Researcher: The target is a sigma-70 family RNA polymerase sigma factor from an unclassified Bradyrhizobium, possibly just one domain: MSLNPNDDRKKFATVVAPYLADAHAFARWLTHNRADAEDVVQEACIRAFRALPRFSGPNARAWLLTIVRNTAFTLLRKKRPRLWSALTN

The starting nanobody, numbered sequentially, is: QVQLQESGGGLVQAGGSLRLSCAKSGRDSIIFAMGWFRQAPGKEREFVAAIYVDDGSTNYADSVKGRFTILRDKGMNTAYLQMNSLEPEDTAVYYCAASFVRSPEESLYVFWGQGTQVTVSS

The predicted pose of the binder on its target:
Amino acid sequence: MSLNPNDDRKKFATVVAPYLADAHAFARWLTHNRADAEDVVQEACIRAFRALPRFSGPNARAWLLTIVRNTAFTLLRKKRPRLWSALTN
Amino acid sequence: QVQLQESGGGLVQAGGSLRLSCAKSGRDSIIFAMGWFRQAPGKEREFVAAIYVDDGSTNYADSVKGRFTILRDKGMNTAYLQMNSLEPEDTAVYYCAASFVRSPEESLYVFWGQGTQVTVSS
Repeated sequence: MSLNPNDDRKKFATVVAPYLADAHAFARWLTHNRADAEDVVQEACIRAFRALPRFSGPNARAWLLTIVRNTAFTLLRKKRPRLWSALTN
Repeated sequence: QVQLQESGGGLVQAGGSLRLSCAKSGRDSIIFAMGWFRQAPGKEREFVAAIYVDDGSTNYADSVKGRFTILRDKGMNTAYLQMNSLEPEDTAVYYCAASFVRSPEESLYVFWGQGTQVTVSS
């Protein structure tokens, strides 16, 4: 747990923010739906912020995109069961 | 880096109006929300208002609903807080902040301005 919220915000801005365009593109590719992709990125950002104190590097892009993928799968399983079934078969 | 600069603070009589501006500059970044927080002396910083970039929808703290309006320009580089019917209890340092997510939750706002003082005299 971080004892200083300003350090967490600065780390997020440095580690995560540069790859948010990639996160949006990847979420769009996974969900085939602009609104779903935005929901995925919103939740992925929250998850990334909470996980960031444990991130040790070196590949921030891959780390973030893994969170995006997992978030997208959770959303699709709940909101798009027909699409989720097709992706997992 | 995204940088935020507030302006428009000052001294105003109770019942008066004031308009704060927040200019966003720096590196292109995907910002989903711009918002305002305030901190009165001896109190915790509290959410005031937010506007969301995708659809222009807004969120307000109950204490300011009907009196304050958050607006943005078409270029998404400036947010405004129009404050009407000001009361002495609105006296605070007002901070502009930006987030990548839709939320009034302070911890999710990543970029912050330095703050501008608003003082409402009785």

Modeller: Every structure and outcome here is a prediction, and none rests on a binding measurement.

Researcher: What does R102Y in the nanobody's CDR3 do?

Modeller: It is predicted to bind worse. R102 makes a backbone hydrogen bond to target Q42, while the tyrosine variant has no reliable pose. A backbone bond need not depend on the side chain, so that contact alone doesn't explain the drop.

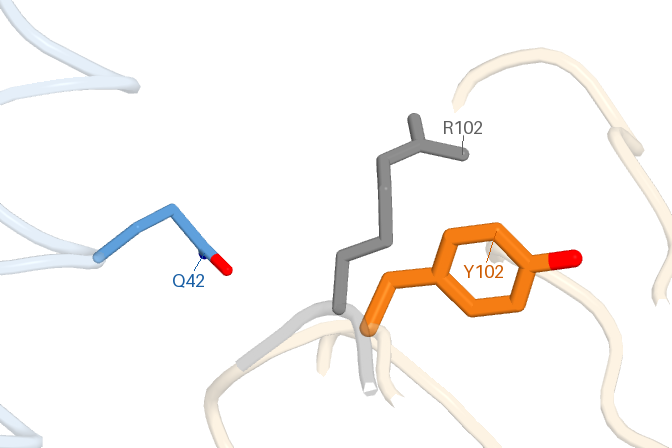
R102Y overlaid on the earlier pose near target Q42, with the old side chain gray, the new one orange and target residues blue. Throughout, dashed lines are the polar contacts of just the one model drawn; the text follows the consensus of the predictions, so the two can differ.

Researcher: And V110I, also in CDR3?

Modeller: Computed binding goes up, and this becomes the parent sequence. Valine rests against target R9, F12 and A13; isoleucine keeps R9 and F12 and trades A13 for F49. Its extra carbon probably helps it reach both aromatic rings while staying compact and nonpolar.

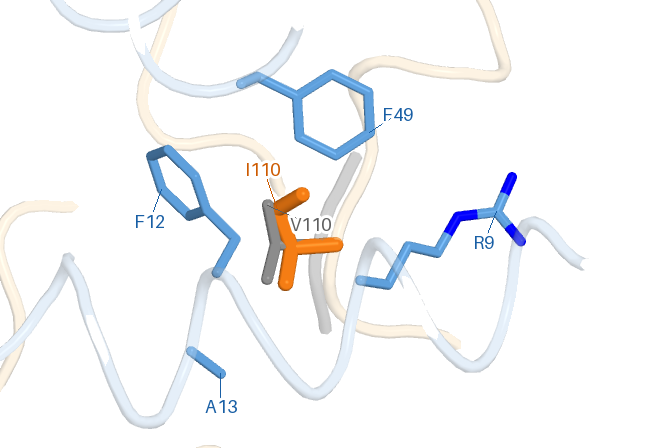
V110I beside target R9, F12, A13 and F49.

Researcher: What about its neighbor, with Y109L?

Modeller: The calculation strongly disfavors it. Y109 forms a backbone hydrogen bond with target R9, and the leucine variant cannot be placed with confidence. The ring may support the loop's shape, though the contacts don't establish that.

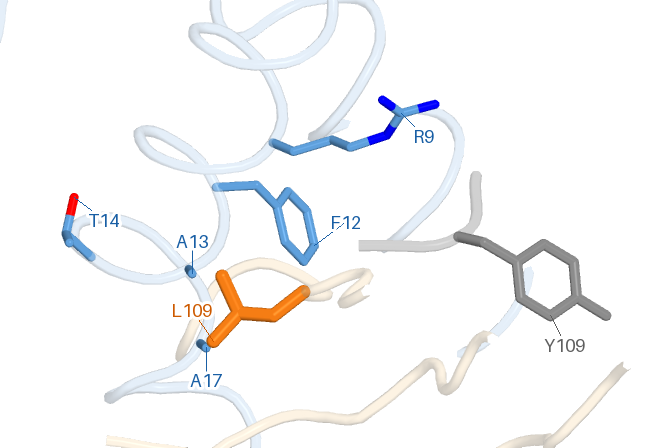
Y109L overlaid on the earlier pose, with target R9, F12, A13, T14 and A17.

Researcher: How does S107F fare?

Modeller: The predicted effect is negative. This CDR3 serine only grazes target R9 and F49, and with phenylalanine the binding mode becomes uncertain. A small polar residue may suit this part of the loop better than a bulky ring.

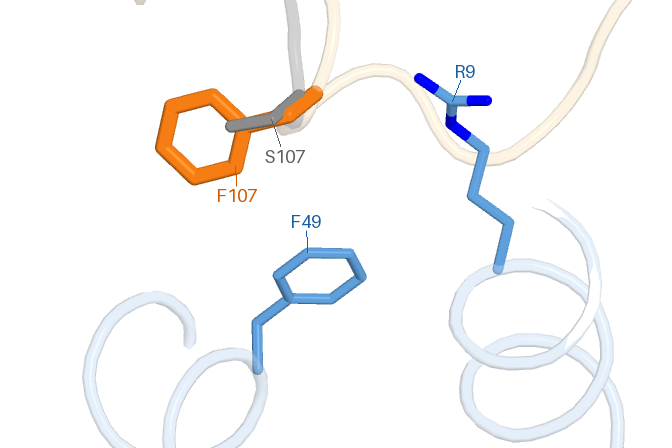
S107F near target R9 and F49.

Researcher: What happens with V101I in CDR3?

Modeller: Computed binding falls sharply. V101 sits against Q42, C45 and I46 on a target helix, whereas isoleucine yields no dependable pose. The site may be too snug for even one more carbon.

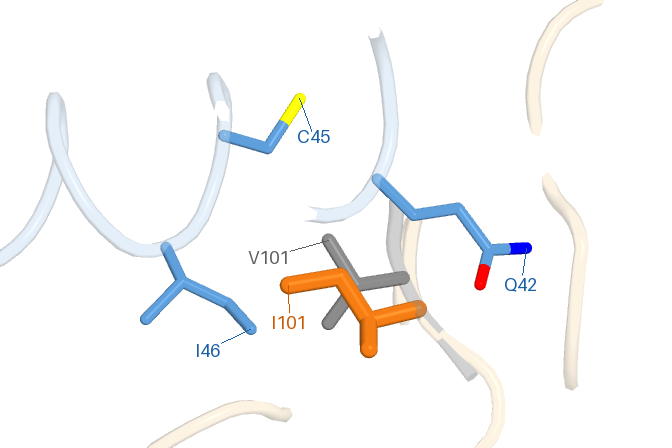
V101I against target Q42, C45 and I46.

Researcher: And an aromatic there, V101F?

Modeller: It is predicted to bind much worse. Valine's fit against target Q42, C45 and I46 gives way to an uncertain placement. Phenylalanine is nonpolar too, so its size and shape are the likelier problem.

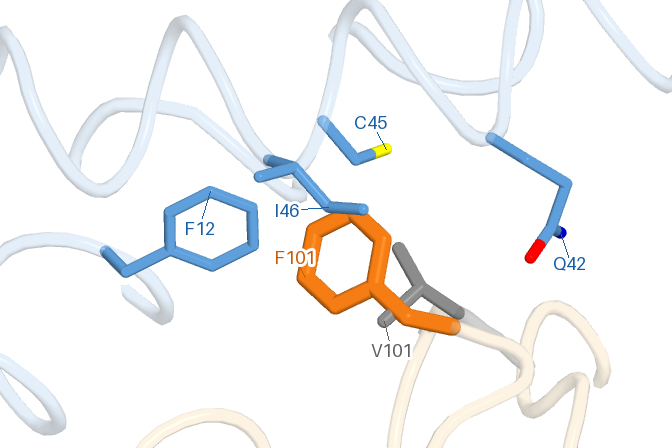
V101F overlaid on the earlier pose, with target F12, Q42, C45 and I46.

Researcher: What does I110E do?

Modeller: It is predicted to destabilize the complex greatly. I110 nestles against target R9, F12 and F49, and no convincing pose emerges for glutamate. Pairing with R9 might seem possible, but burying a charge beside two phenylalanines probably costs too much.

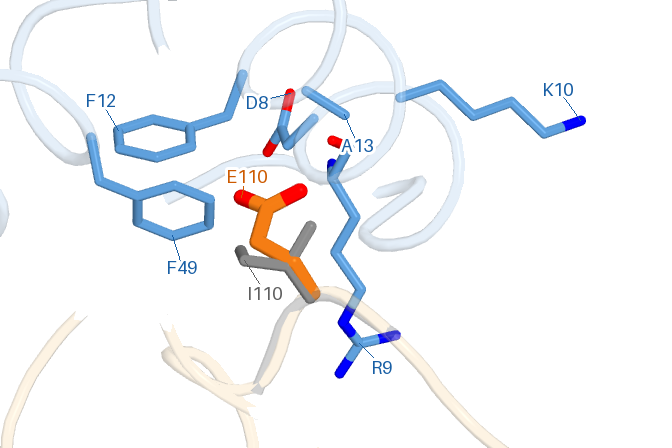
I110E overlaid on the earlier pose, with target D8, R9, K10, F12, A13 and F49.

Researcher: How about V101M?

Modeller: The calculation disfavors it, though less severely than isoleucine or phenylalanine. Again no firm pose replaces valine's packing on target Q42, C45 and I46. Methionine's flexibility may soften the cost of its extra length.

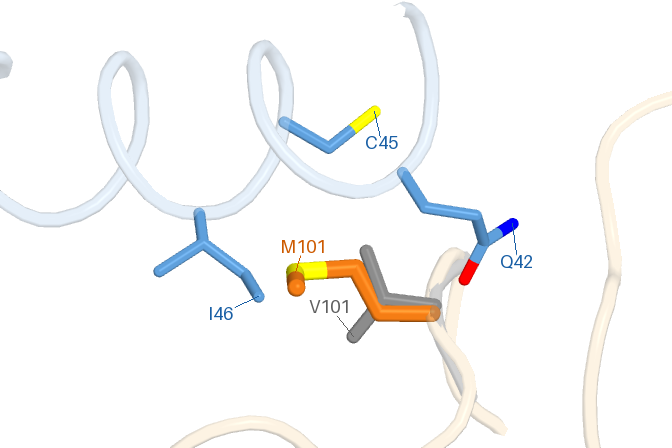
V101M beside target Q42, C45 and I46.

Researcher: And I110Y?

Modeller: Computed binding drops steeply. The variant's placement is doubtful, so there is no evidence of tyrosine stacking on target F12 or F49. The space isoleucine fills between those rings and R9 seems to suit a compact aliphatic group.

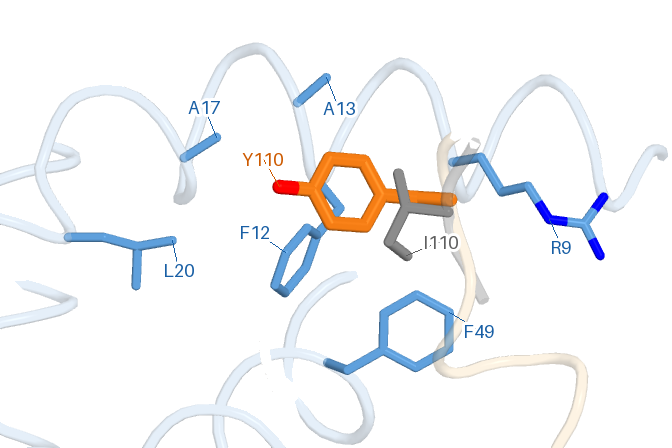
I110Y with target R9, F12, A13, A17, L20 and F49.

Researcher: What comes of F100L in CDR3?

Modeller: The predicted effect is strongly negative. F100 covers target F12, A17 and L20 and makes a backbone hydrogen bond to Q42. Leucine gives no trustworthy pose, perhaps because it cannot span that nonpolar patch as a broad, flat ring does.

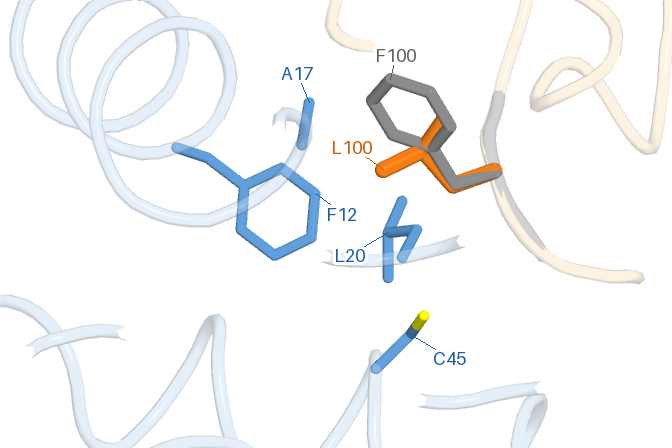
F100L overlaid on the earlier pose, with target F12, A17, L20 and C45.

Researcher: And L108W, further along that loop?

Modeller: It is heavily disfavored by the calculation. In the parent sequence, L108 leans on target I46; with tryptophan, the arrangement is unresolved. The large indole may not fit where leucine does.

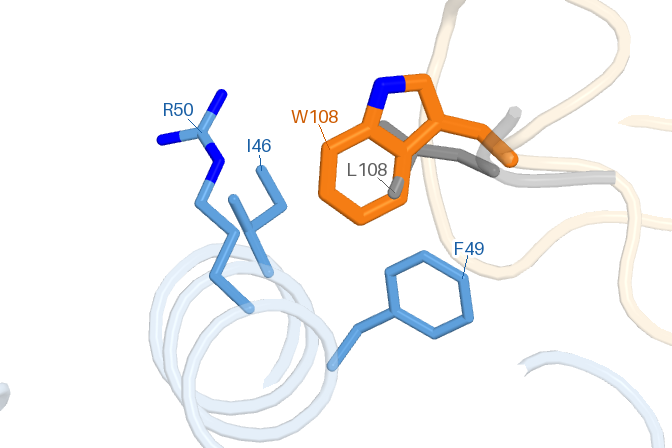
L108W near target I46, F49 and R50.

Researcher: What does I30M do in CDR1?

Modeller: It is predicted to bind better and joins V110I in the parent sequence. Isoleucine touches target L20 and A21, while methionine touches L20 and H24. A longer, unbranched chain may settle more easily along this helix. However, I30 also reaches H24 in the starting design, so that contact is only a tentative explanation.

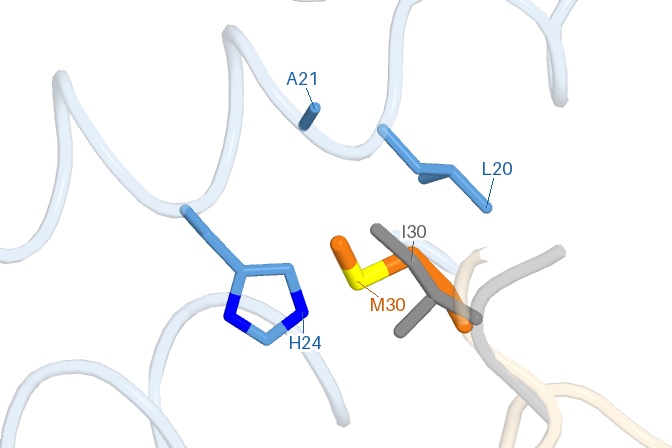
I30M beside target L20, A21 and H24.

Researcher: How does E106Y in CDR3 compare?

Modeller: Computed binding is essentially unchanged, and the swap is not kept. E106 only brushes target R9, whereas tyrosine lies against it and makes a backbone hydrogen bond. Meanwhile, framework W112 loses its packing on R9, and framework R45 no longer sits near that like charge. These gains and losses may cancel.

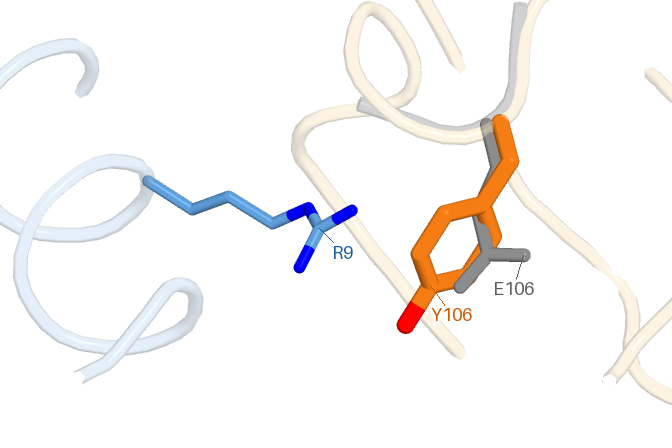
E106Y next to target R9.

Researcher: What about V101L?

Modeller: It is predicted to destabilize the complex substantially. Leucine offers no credible pose in place of valine's fit on target Q42, C45 and I46. Like isoleucine, phenylalanine and methionine, it is larger than valine, which suggests a tight size limit.

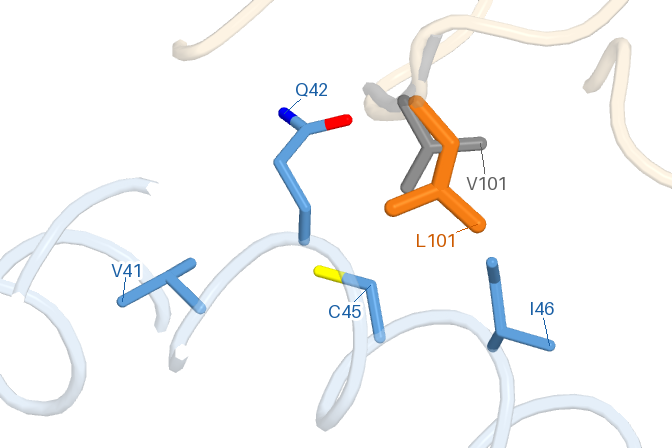
V101L overlaid on the earlier pose, with target V41, Q42, C45 and I46.

Researcher: And E106P?

Modeller: It is predicted to bind far worse. Proline, like glutamate, makes only glancing contact with target R9, and the potential repulsion between nanobody R45 and R9 disappears, so the contacts don't account for this. Since tyrosine is tolerated, proline's constrained backbone may be distorting CDR3.

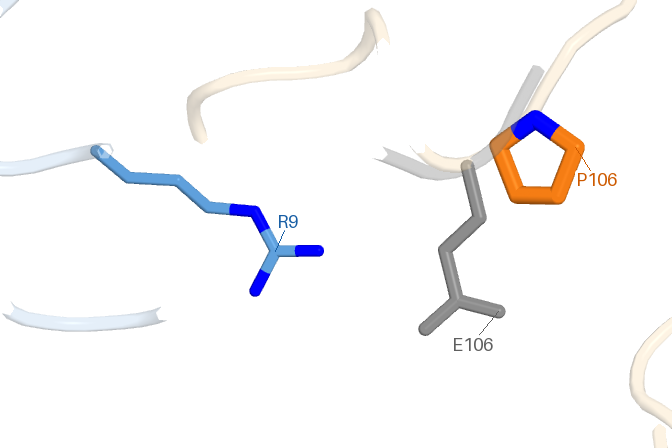
E106P next to target R9.

Researcher: What does I110E do now that the parent sequence carries M30?

Modeller: Computed binding again goes down sharply. Isoleucine's packing on target R9, F12 and F49 gives way to an uncertain pose. The CDR1 swap apparently cannot offset a charge in this largely nonpolar site.

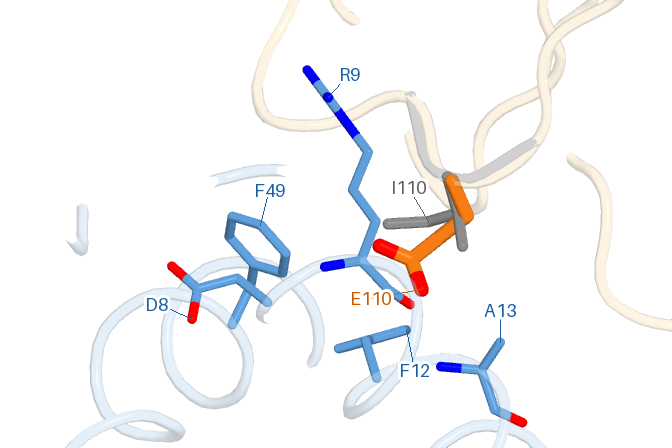
I110E overlaid on the earlier pose, with target D8, R9, F12, A13 and F49.

Researcher: And F32R in CDR1?

Modeller: The calculation favors it, and it enters the parent sequence. F32 lies against target E38 and Q42, while arginine forms a salt bridge with E38. Nanobody R102 also gains a salt bridge with target D39. Positive charge plausibly complements this acidic stretch better than a neutral ring does.

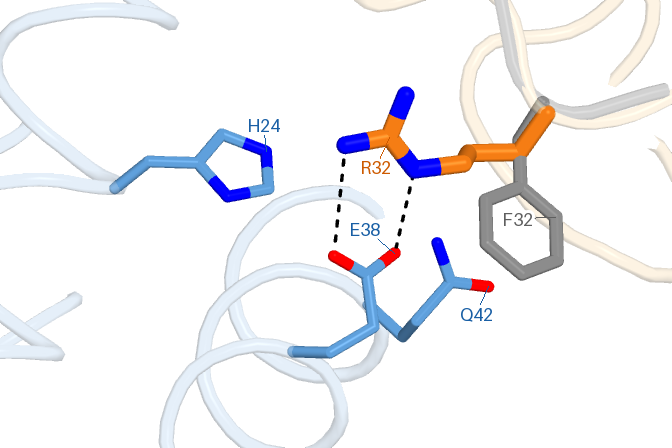
F32R with target H24, E38 and Q42.

Researcher: Which design is best overall?

Modeller: I30M/F32R/V110I, which has a confidently modelled interface and is predicted to bind far better than the start: QVQLQESGGGLVQAGGSLRLSCAKSGRDSMIRAMGWFRQAPGKEREFVAAIYVDDGSTNYADSVKGRFTILRDKGMNTAYLQMNSLEPEDTAVYYCAASFVRSPEESLYIFWGQGTQVTVSS

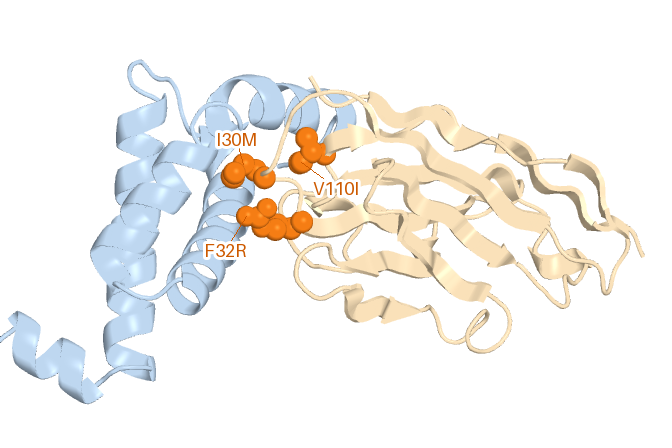
The whole final complex, with the target pale blue, the nanobody pale orange and side chains that differ from the start as orange spheres.

Researcher: What does this target want from a binder?

Modeller: The predictions favor a closely fitted nonpolar core from CDR3. That means an aromatic F100 over target F12, A17 and L20, a small V101 against Q42, C45 and I46, a compact I110 against R9, F12 and F49, and a medium-sized L108 near I46 and F49. They also favor keeping Y109, with its backbone hydrogen bond to target R9.

Around that core, they favor flexible M30 along target L20, A21 and H24, and positive R32 and R102 facing target E38 and D39.

The things to avoid, by these predictions, are enlarging nanobody position 101, putting glutamate or tyrosine at 110, swapping the ring at 100 or 109 for leucine, placing bulky aromatics at 102, 107 or 108, and introducing proline at 106. Most of those variants lack a reliable pose, so their structural explanations remain inferences.